# A nanobody against a gammaproteobacterial glutaredoxin

The target is a glutaredoxin from Gammaproteobacteria: MTEDSLVLYYREGCHLCEEMAALLFRGWPHLAERLSWRDVDSDAQWRERYGLKVPVLCLNDETICEYFADIERLSARFGAPANPL

The starting nanobody, numbered sequentially like the target, is: EVQLVESGGGVVQPGGSLRLSCAASGFIFRASEMYWYRQAAGIERELIASIGIFGSTDYADSVKGRFTISRDNSENTMYLQMNSLRAEDTGLYYCVKIDKTALGLPDDDGAEHWGQGTLVTVSS

The predicted pose of the binder on its target:
Amino acid sequence: MTEDSLVLYYREGCHLCEEMAALLFRGWPHLAERLSWRDVDSDAQWRERYGLKVPVLCLNDETICEYFADIERLSARFGAPANPL
Amino acid sequence: EVQLVESGGGVVQPGGSLRLSCAASGFIFRASEMYWYRQAAGIERELIASIGIFGSTDYADSVKGRFTISRDNSENTMYLQMNSLRAEDTGLYYCVKIDKTALGLPDDDGAEHWGQGTLVTVSS
């Protein structure tokens, strides 16, 4: 089963979220089509679990990055970045 | 292919209001930072507002406090609410998408996508 659940937990107005997204899409532009975008303030369970950690990038419920992009972990999962970071 | 279609322009008296819309298709709107530019006769195109993918906004000093940019990601639509309009706001208003995957070429016009513009005329 090649199911992938790639989720970005974010908050509106979040500067760290903007920074993580910018780095992610610069390095791995194809991921923009795969993301499920979850506003942590729209769901009480997401707010409780992720609200103090945003941004949180998860693949199949495993946290890949929180707060800041982790280039080594992103590269391990998605390959070398397409553009200089 | 990227398409950006502006609407909502028209003729309005000074002090009036207009709401511009930009319908977007052919790209992942949700993941794109979006921009409004304007061009008055004889002047270079001016960036007047931007909105990030998570709703952060920035405005040119000339419109701050009078214009509000917003987006509706479920409708793939960006808006510009223009209040307290002045004669100097007259111009052609453009919706713009900048392709982040081409950022290695800072002046690459092929990485920028522009609508045809919608005309705003503020006449006294």
């Amino acid at each position: 089963m090649t199911e992938d659940s790639l989720v970005l937990y974010y908050r509106e107005g979040c500067h760290l979220c903007e920074e993580m997204a910018a780095l992610l899409f610069r390095g791995w532009p194809h991921l923009a089509e795969r993301l499920s975008w979850r506003d942590v303030d729209s769901d009480a369970q997401w707010r409780e679990r992720y609200g103090l950690k945003v941004p949180v990038l998860c693949l199949n419920d495993e946290t890949i990055c929180e707060y800041f992009a982790d280039i080594e972990r992103l590269s391990a999962r998605f390959g070398a970045p397409a553009n200089p970071l | 292919e990227v398409q950006l279609v502006e609407s909502g322009g028209g003729v309005v008296q000074p002090g009036g209001s207009l709401r511009l819309s930009c319908a977007a298709s052919g790209f992942i709107f949700r993941a794109s930072e979006m921009y409004w530019y304007r061009q008055a006769a004889g002047i270079e195109r001016e960036l007047i507002a931007s909105i990030g993918i998570f709703g952060s906004t920035d405005y040119a000093d000339s419109v701050k406090g009078r214009f509000t940019i917003s987006r509706d990601n479920s409708e793939n639509t960006m808006y510009l609410q223009m209040n307290s309009l002045r004669a100097e706001d007259t111009g052609l208003y453009y919706c713009v998408k900048i392709d982040k995957t081409a950022l290695g070429l800072p002046d690459d016009d092929g990485a920028e996508h522009w609508g045809q513009g919608t005309l705003v005329t503020v006449s006294s």

All structures and binding outcomes here are computed predictions, untested by experiment.

## The CDR2 loop and its neighbors

The first variant makes S56Y in CDR2, where serine hydrogen-bonds to target E18. With this mutation, predicted binding gets much better. Tyrosine lies against target G13, H15 and E18 and makes a backbone hydrogen bond to E18, while binder G55 and L103 gain backbone bonds to target E18 and R26, respectively. The ring probably covers surface that serine cannot reach. This variant becomes the running best.

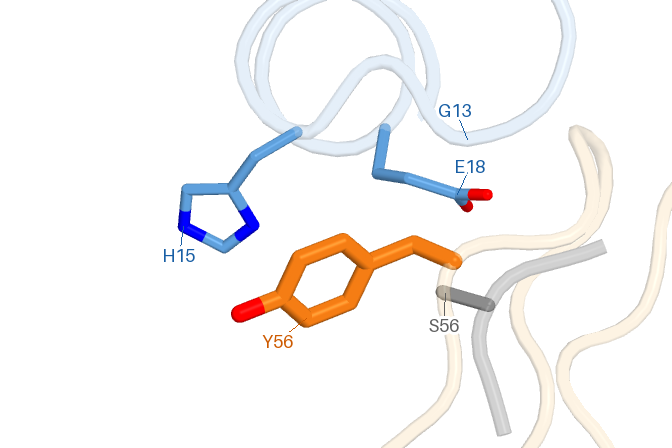
S56Y beside target G13, H15 and E18, with the old side chain gray, the new one orange and target residues blue. Throughout, dashed lines are the polar contacts of just the one model drawn; the description keeps to bonds found in a majority of the models.

Next come R30K, Y56L and L105Y. Binder R30 hydrogen-bonds to target Y10 and rests on W37, Y56 covers the G13, H15 and E18 patch, and L105 touches target N83. The prediction flags an affinity loss. Lysine trades Y10 for the backbone of target A32, leucine still covers the patch, and Y105 finds no lasting contact. No single mutation can be blamed, and none is kept.

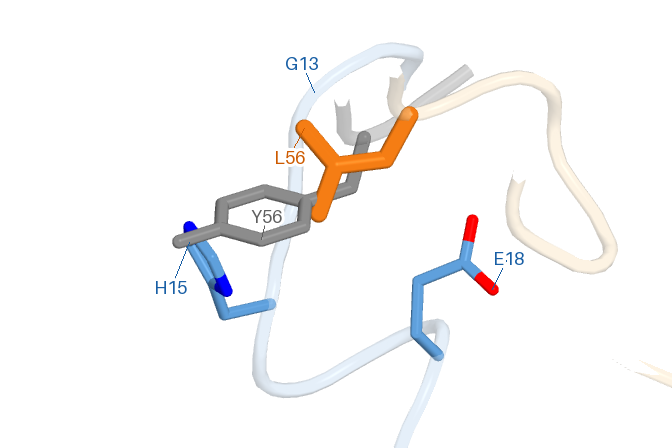
Y56L beside target G13, H15 and E18.

I53H replaces a CDR2 residue that touches target W37 and makes a backbone bond to E18. Under I53H, the interface is expected to weaken. Histidine adds a hydrogen bond to E18 and contacts with target A21 and F25, but binder A31 loses W37 and binder E33 approaches the similarly charged E18. These costs may outweigh the gains, and isoleucine stays.

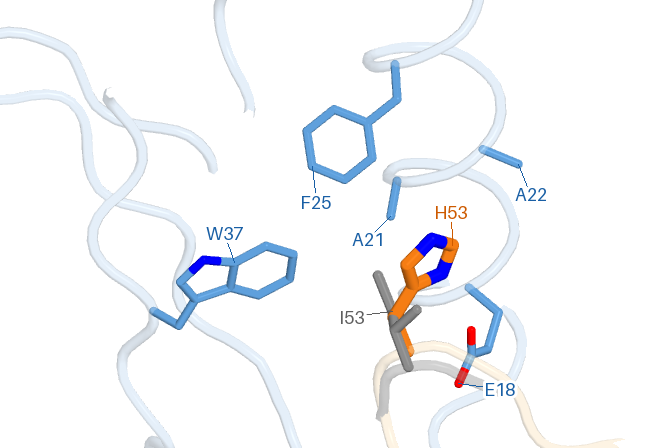
I53H among target E18, A21, A22, F25 and W37.

## CDR1 and CDR2 around target W37 and E18

R30V changes the CDR1 arginine that reaches target Y10 and W37. Here, predicted binding gets much worse. The nanobody cannot be placed reliably, so there are no new contacts to read. A short, beta-branched side chain cannot supply arginine's hydrogen bond and may also suit the loop poorly.

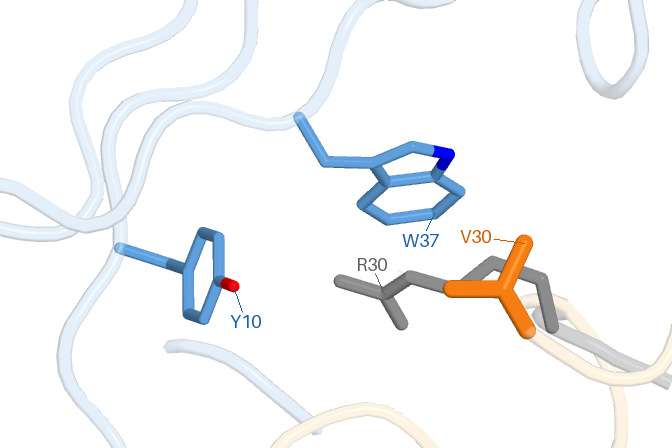
R30V with target Y10 and W37.

Y56K, K100E and L105S alter the tyrosine over target H15 and two CDR3 residues: K100, which grazes target R26, and L105, which meets N83. The trio is flagged for a large predicted affinity loss. K56 only brushes its patch, neither new CDR3 residue holds a contact, and binder G55 loses its bond to E18. Poorer CDR2 packing is a plausible contributor.

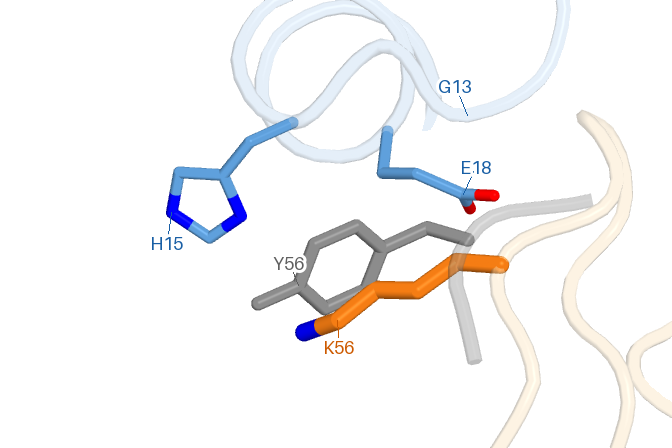
Y56K beside target G13, H15 and E18.

A31F enlarges a CDR1 alanine nestled against target F25 and W37. Under A31F, the modelled interface becomes weaker. Phenylalanine keeps only W37, binder R30 loses target Y10, and binder I28 loses target E33. The bulky ring seems to displace its neighbors, so a mutation's cost can appear at other positions.

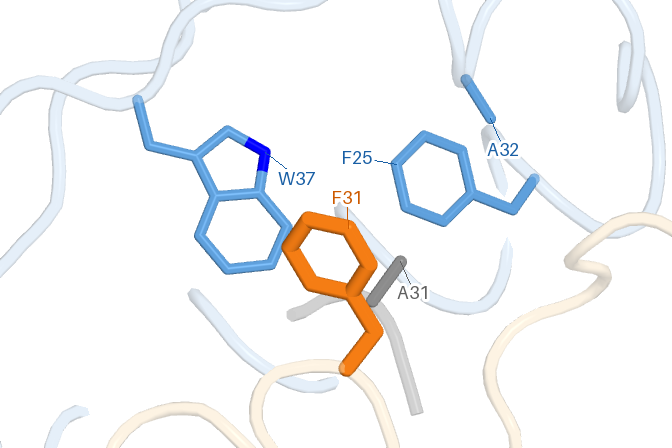
A31F near target F25, A32 and W37.

Y56D puts aspartate in place of the ring covering target G13, H15 and E18. When it comes to this mutation, computed binding gets far worse. No dependable bound arrangement emerges. The likely reasons are lost packing surface and a negative charge beside E18.

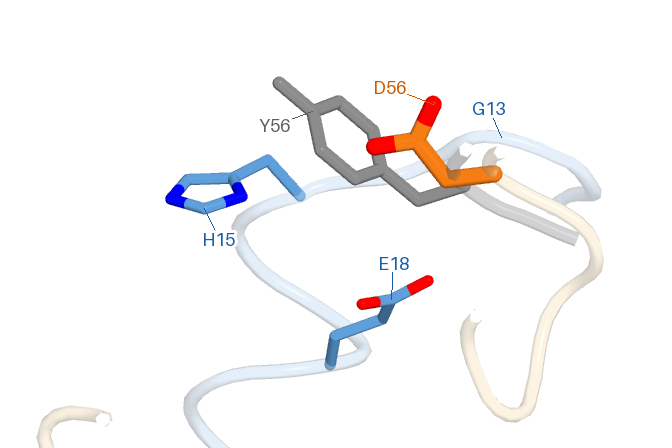
Y56D with target G13, H15 and E18.

A31L, Y56S and L103A span all three loops. Binder A31 touches target F25 and W37, Y56 covers its patch, and L103 makes a backbone bond to target R26. The prediction flags a severe affinity loss, with no trustworthy placement. Returning to serine undoes the earlier gain and probably contributes, though the other mutations may too.

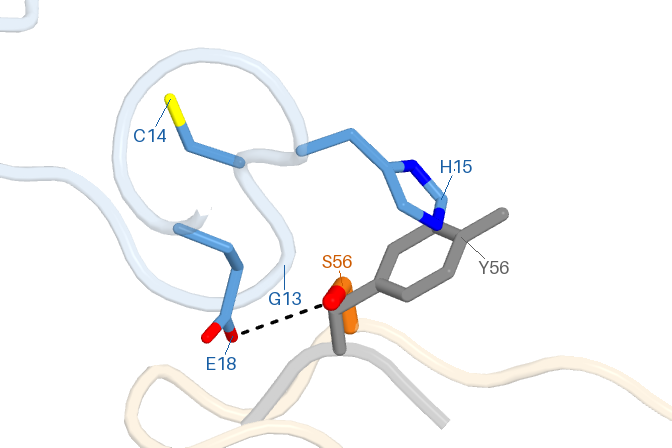
Y56S with target G13, C14, H15 and E18.

R30I again replaces the arginine that contacts target Y10 and W37. Under R30I, the interface is expected to be much weaker, and its geometry is unresolved. Isoleucine is beta-branched like valine, and its extra carbon apparently offers no rescue.

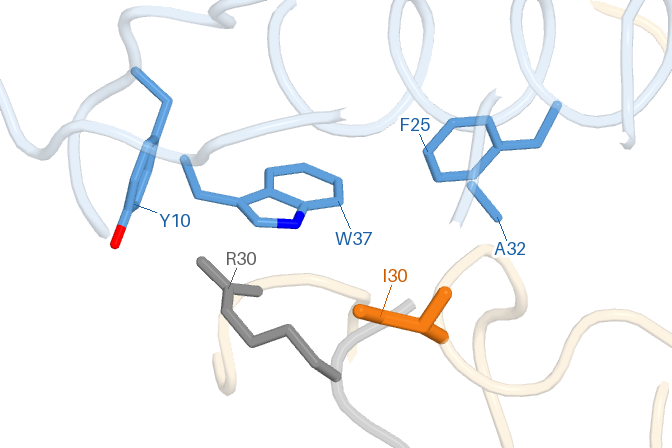
R30I with target Y10, F25, A32 and W37.

## The tip of CDR2

F54Y, G55N and K100W arrive together. Binder F54 nestles among target L8, Y10, C17, E18, A21 and W37, with backbone bonds to G13 and E18. Binder G55 also bonds to E18, and K100 skims target R26. With this combination, predicted binding gets much worse. The complex has no reliable structure, so contacts cannot show which mutation is responsible.

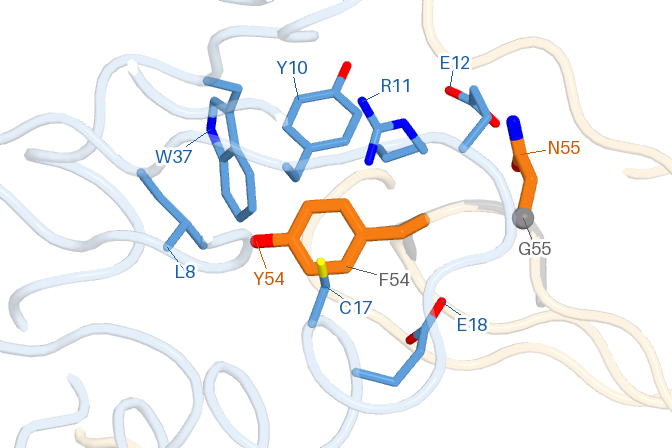
F54Y and G55N laid onto the earlier pose, with target L8, Y10, R11, E12, C17, E18 and W37.

F54Y alone adds just a hydroxyl to that closely surrounded ring. It too is flagged for a large predicted affinity loss, again without a convincing placement. The pocket probably lacks either room or a hydrogen-bond partner for the hydroxyl. This mutation could account for the preceding result, although that does not clear G55N or K100W.

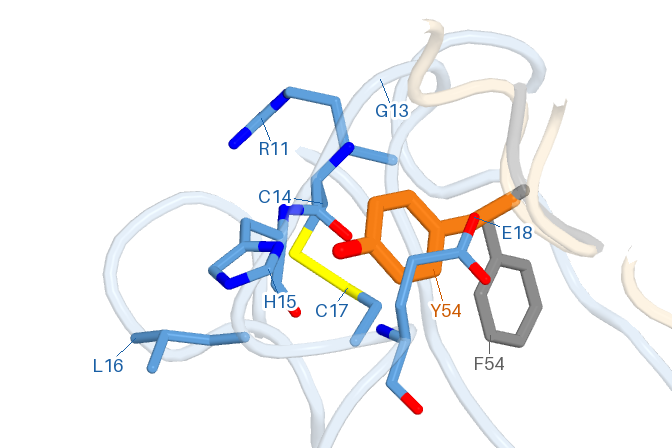
F54Y laid onto the earlier pose, with target R11 and G13 through E18.

G55S adds a side chain where glycine offers only a backbone bond to target E18. Under G55S, the modelled interface becomes stronger. Serine keeps that bond and adds one to target E12, while binder I53 gains contact with target A21. The extra polar contact likely helps, and G55S joins S56Y in the running best.

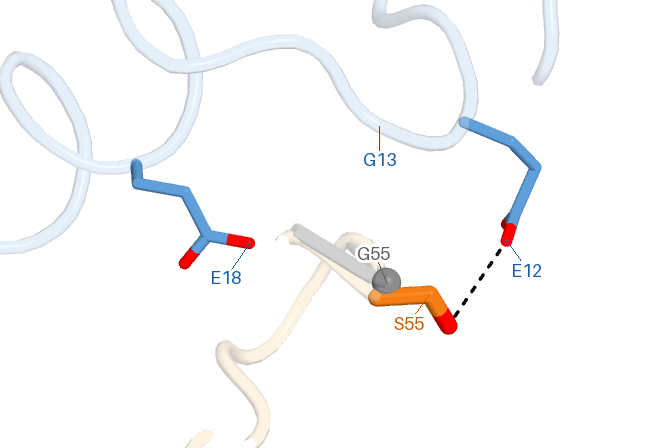
G55S near target E12, G13 and E18.

## CDR1, CDR3 and the surfaces flanking the pocket

I28T, R30G and A31L all fall in CDR1. Binder I28 touches target A32 and E33, R30 reaches Y10 and W37, and A31 meets F25 and W37. For this set, predicted binding gets worse. Leucine retains alanine's partners, but T28 and G30 make no stable contacts, which may explain the decline. The loss is milder than with R30V or R30I, hinting that branching carries its own cost, although the backgrounds differ.

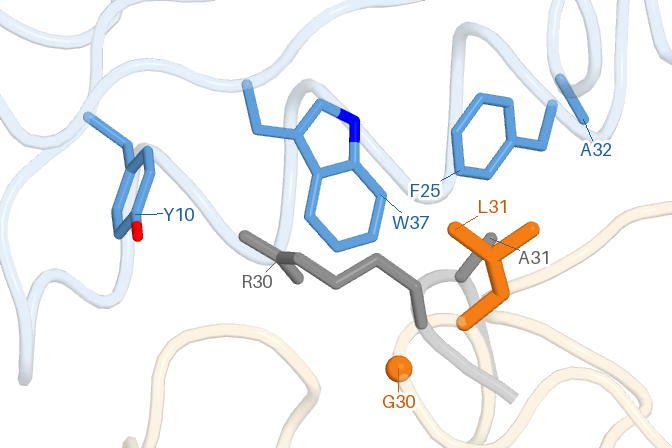
A31L and R30G with target Y10, F25, A32 and W37.

T101I changes a CDR3 threonine that lies against target F25 and R26 and makes a backbone bond to R26. The prediction flags an affinity loss. Isoleucine touches target N83 instead, while binder L103 loses R26 and L105 loses N83. The larger, nonpolar side chain appears to rearrange the loop, and threonine stays.

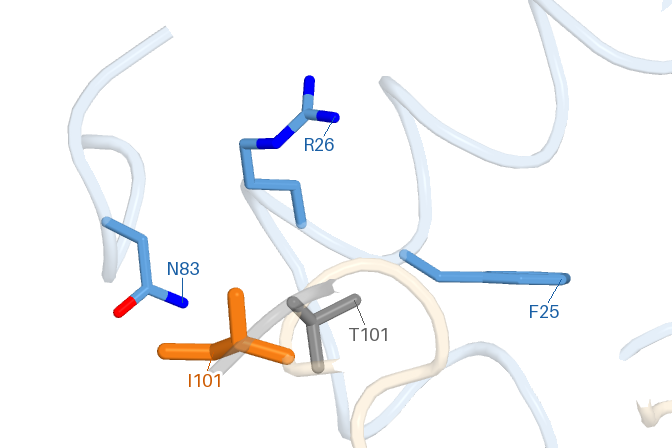
T101I near target F25, R26 and N83.

The next variant combines I28W, S55H and K100L. Binder I28 rests on target A32 and E33, S55 bonds to E12 and E18, and K100 now makes a backbone bond to target R26. Under these mutations, the interface is expected to strengthen. Tryptophan keeps the same partners, histidine preserves both bonds while also packing against E12, and leucine settles against target A22 and F25. Added packing probably outweighs a few lost contacts and the approach of binder E33 to target E18, though no mutation can be credited alone. All three enter the running best.

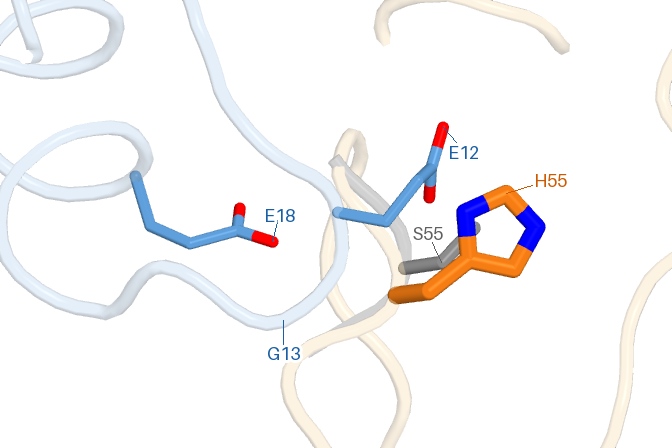
S55H near target E12, G13 and E18.

L100I swaps the leucine on target A22 and F25 for its isomer. With this swap, computed binding gets worse. Isoleucine keeps A22 and gains a backbone bond to target R26, but both it and binder T101 lose F25, and binder R30 loses Y10. Leucine's shape seems better suited to reaching F25, and it is retained.

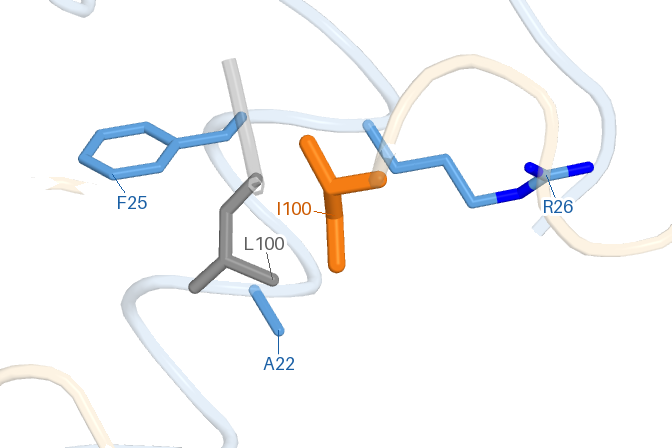
L100I beside target A22, F25 and R26.

Y56E replaces the tyrosine over target G13, H15 and E18 with glutamate. The prediction flags a large affinity loss. Glutamate still touches all three but brings its negative charge close to E18, and binder R30, A31 and I53 each lose a contact. Repulsion and the missing ring are likely causes, as with aspartate.

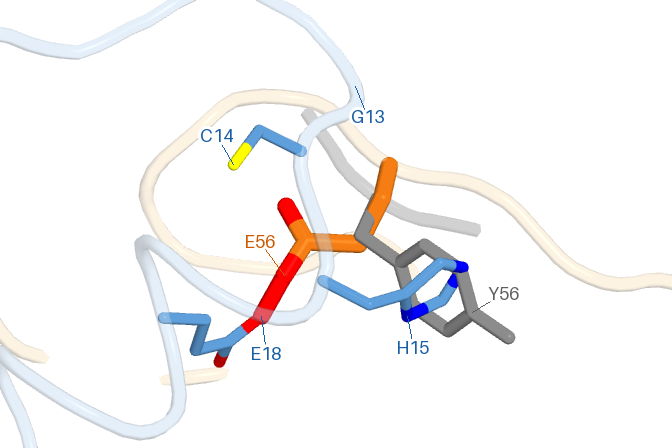
Y56E with target G13, C14, H15 and E18.

## The interface as a whole

The overall best carries I28W, G55H, S56Y and K100L, and is predicted to bind far better than the start, with a confidently modelled interface: EVQLVESGGGVVQPGGSLRLSCAASGFWFRASEMYWYRQAAGIERELIASIGIFHYTDYADSVKGRFTISRDNSENTMYLQMNSLRAEDTGLYYCVKIDLTALGLPDDDGAEHWGQGTLVTVSS

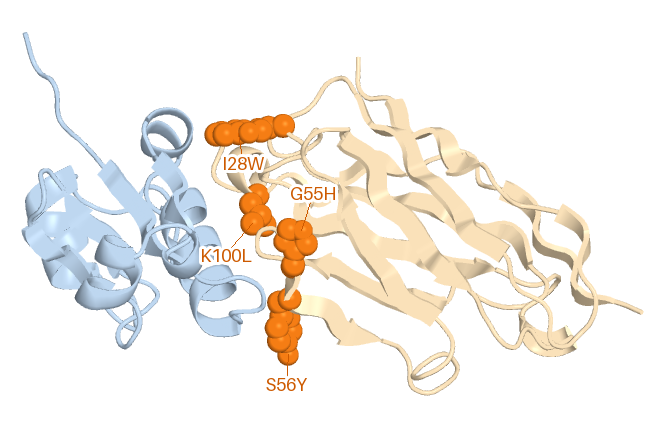
The final complex, with the target pale blue, the binder pale orange and side chains that differ from the start as orange spheres.

The predictions favor a CDR2 with phenylalanine at 54 in the pocket by target Y10 and W37, isoleucine at 53, a hydrogen-bonding serine or histidine at 55 facing target E12, and tyrosine at 56 over target H15. The loop's backbone holds target E18.

In CDR1, they favor arginine at 30, a small alanine at 31 and, less certainly, a large hydrophobic residue at 28. In CDR3, leucine at 100 and threonine at 101 suit the target helix around F25.

They argue against acidic residues at 56, a ring hydroxyl at 54, histidine at 53, valine or isoleucine at 30, phenylalanine at 31, and isoleucine at 100 or 101.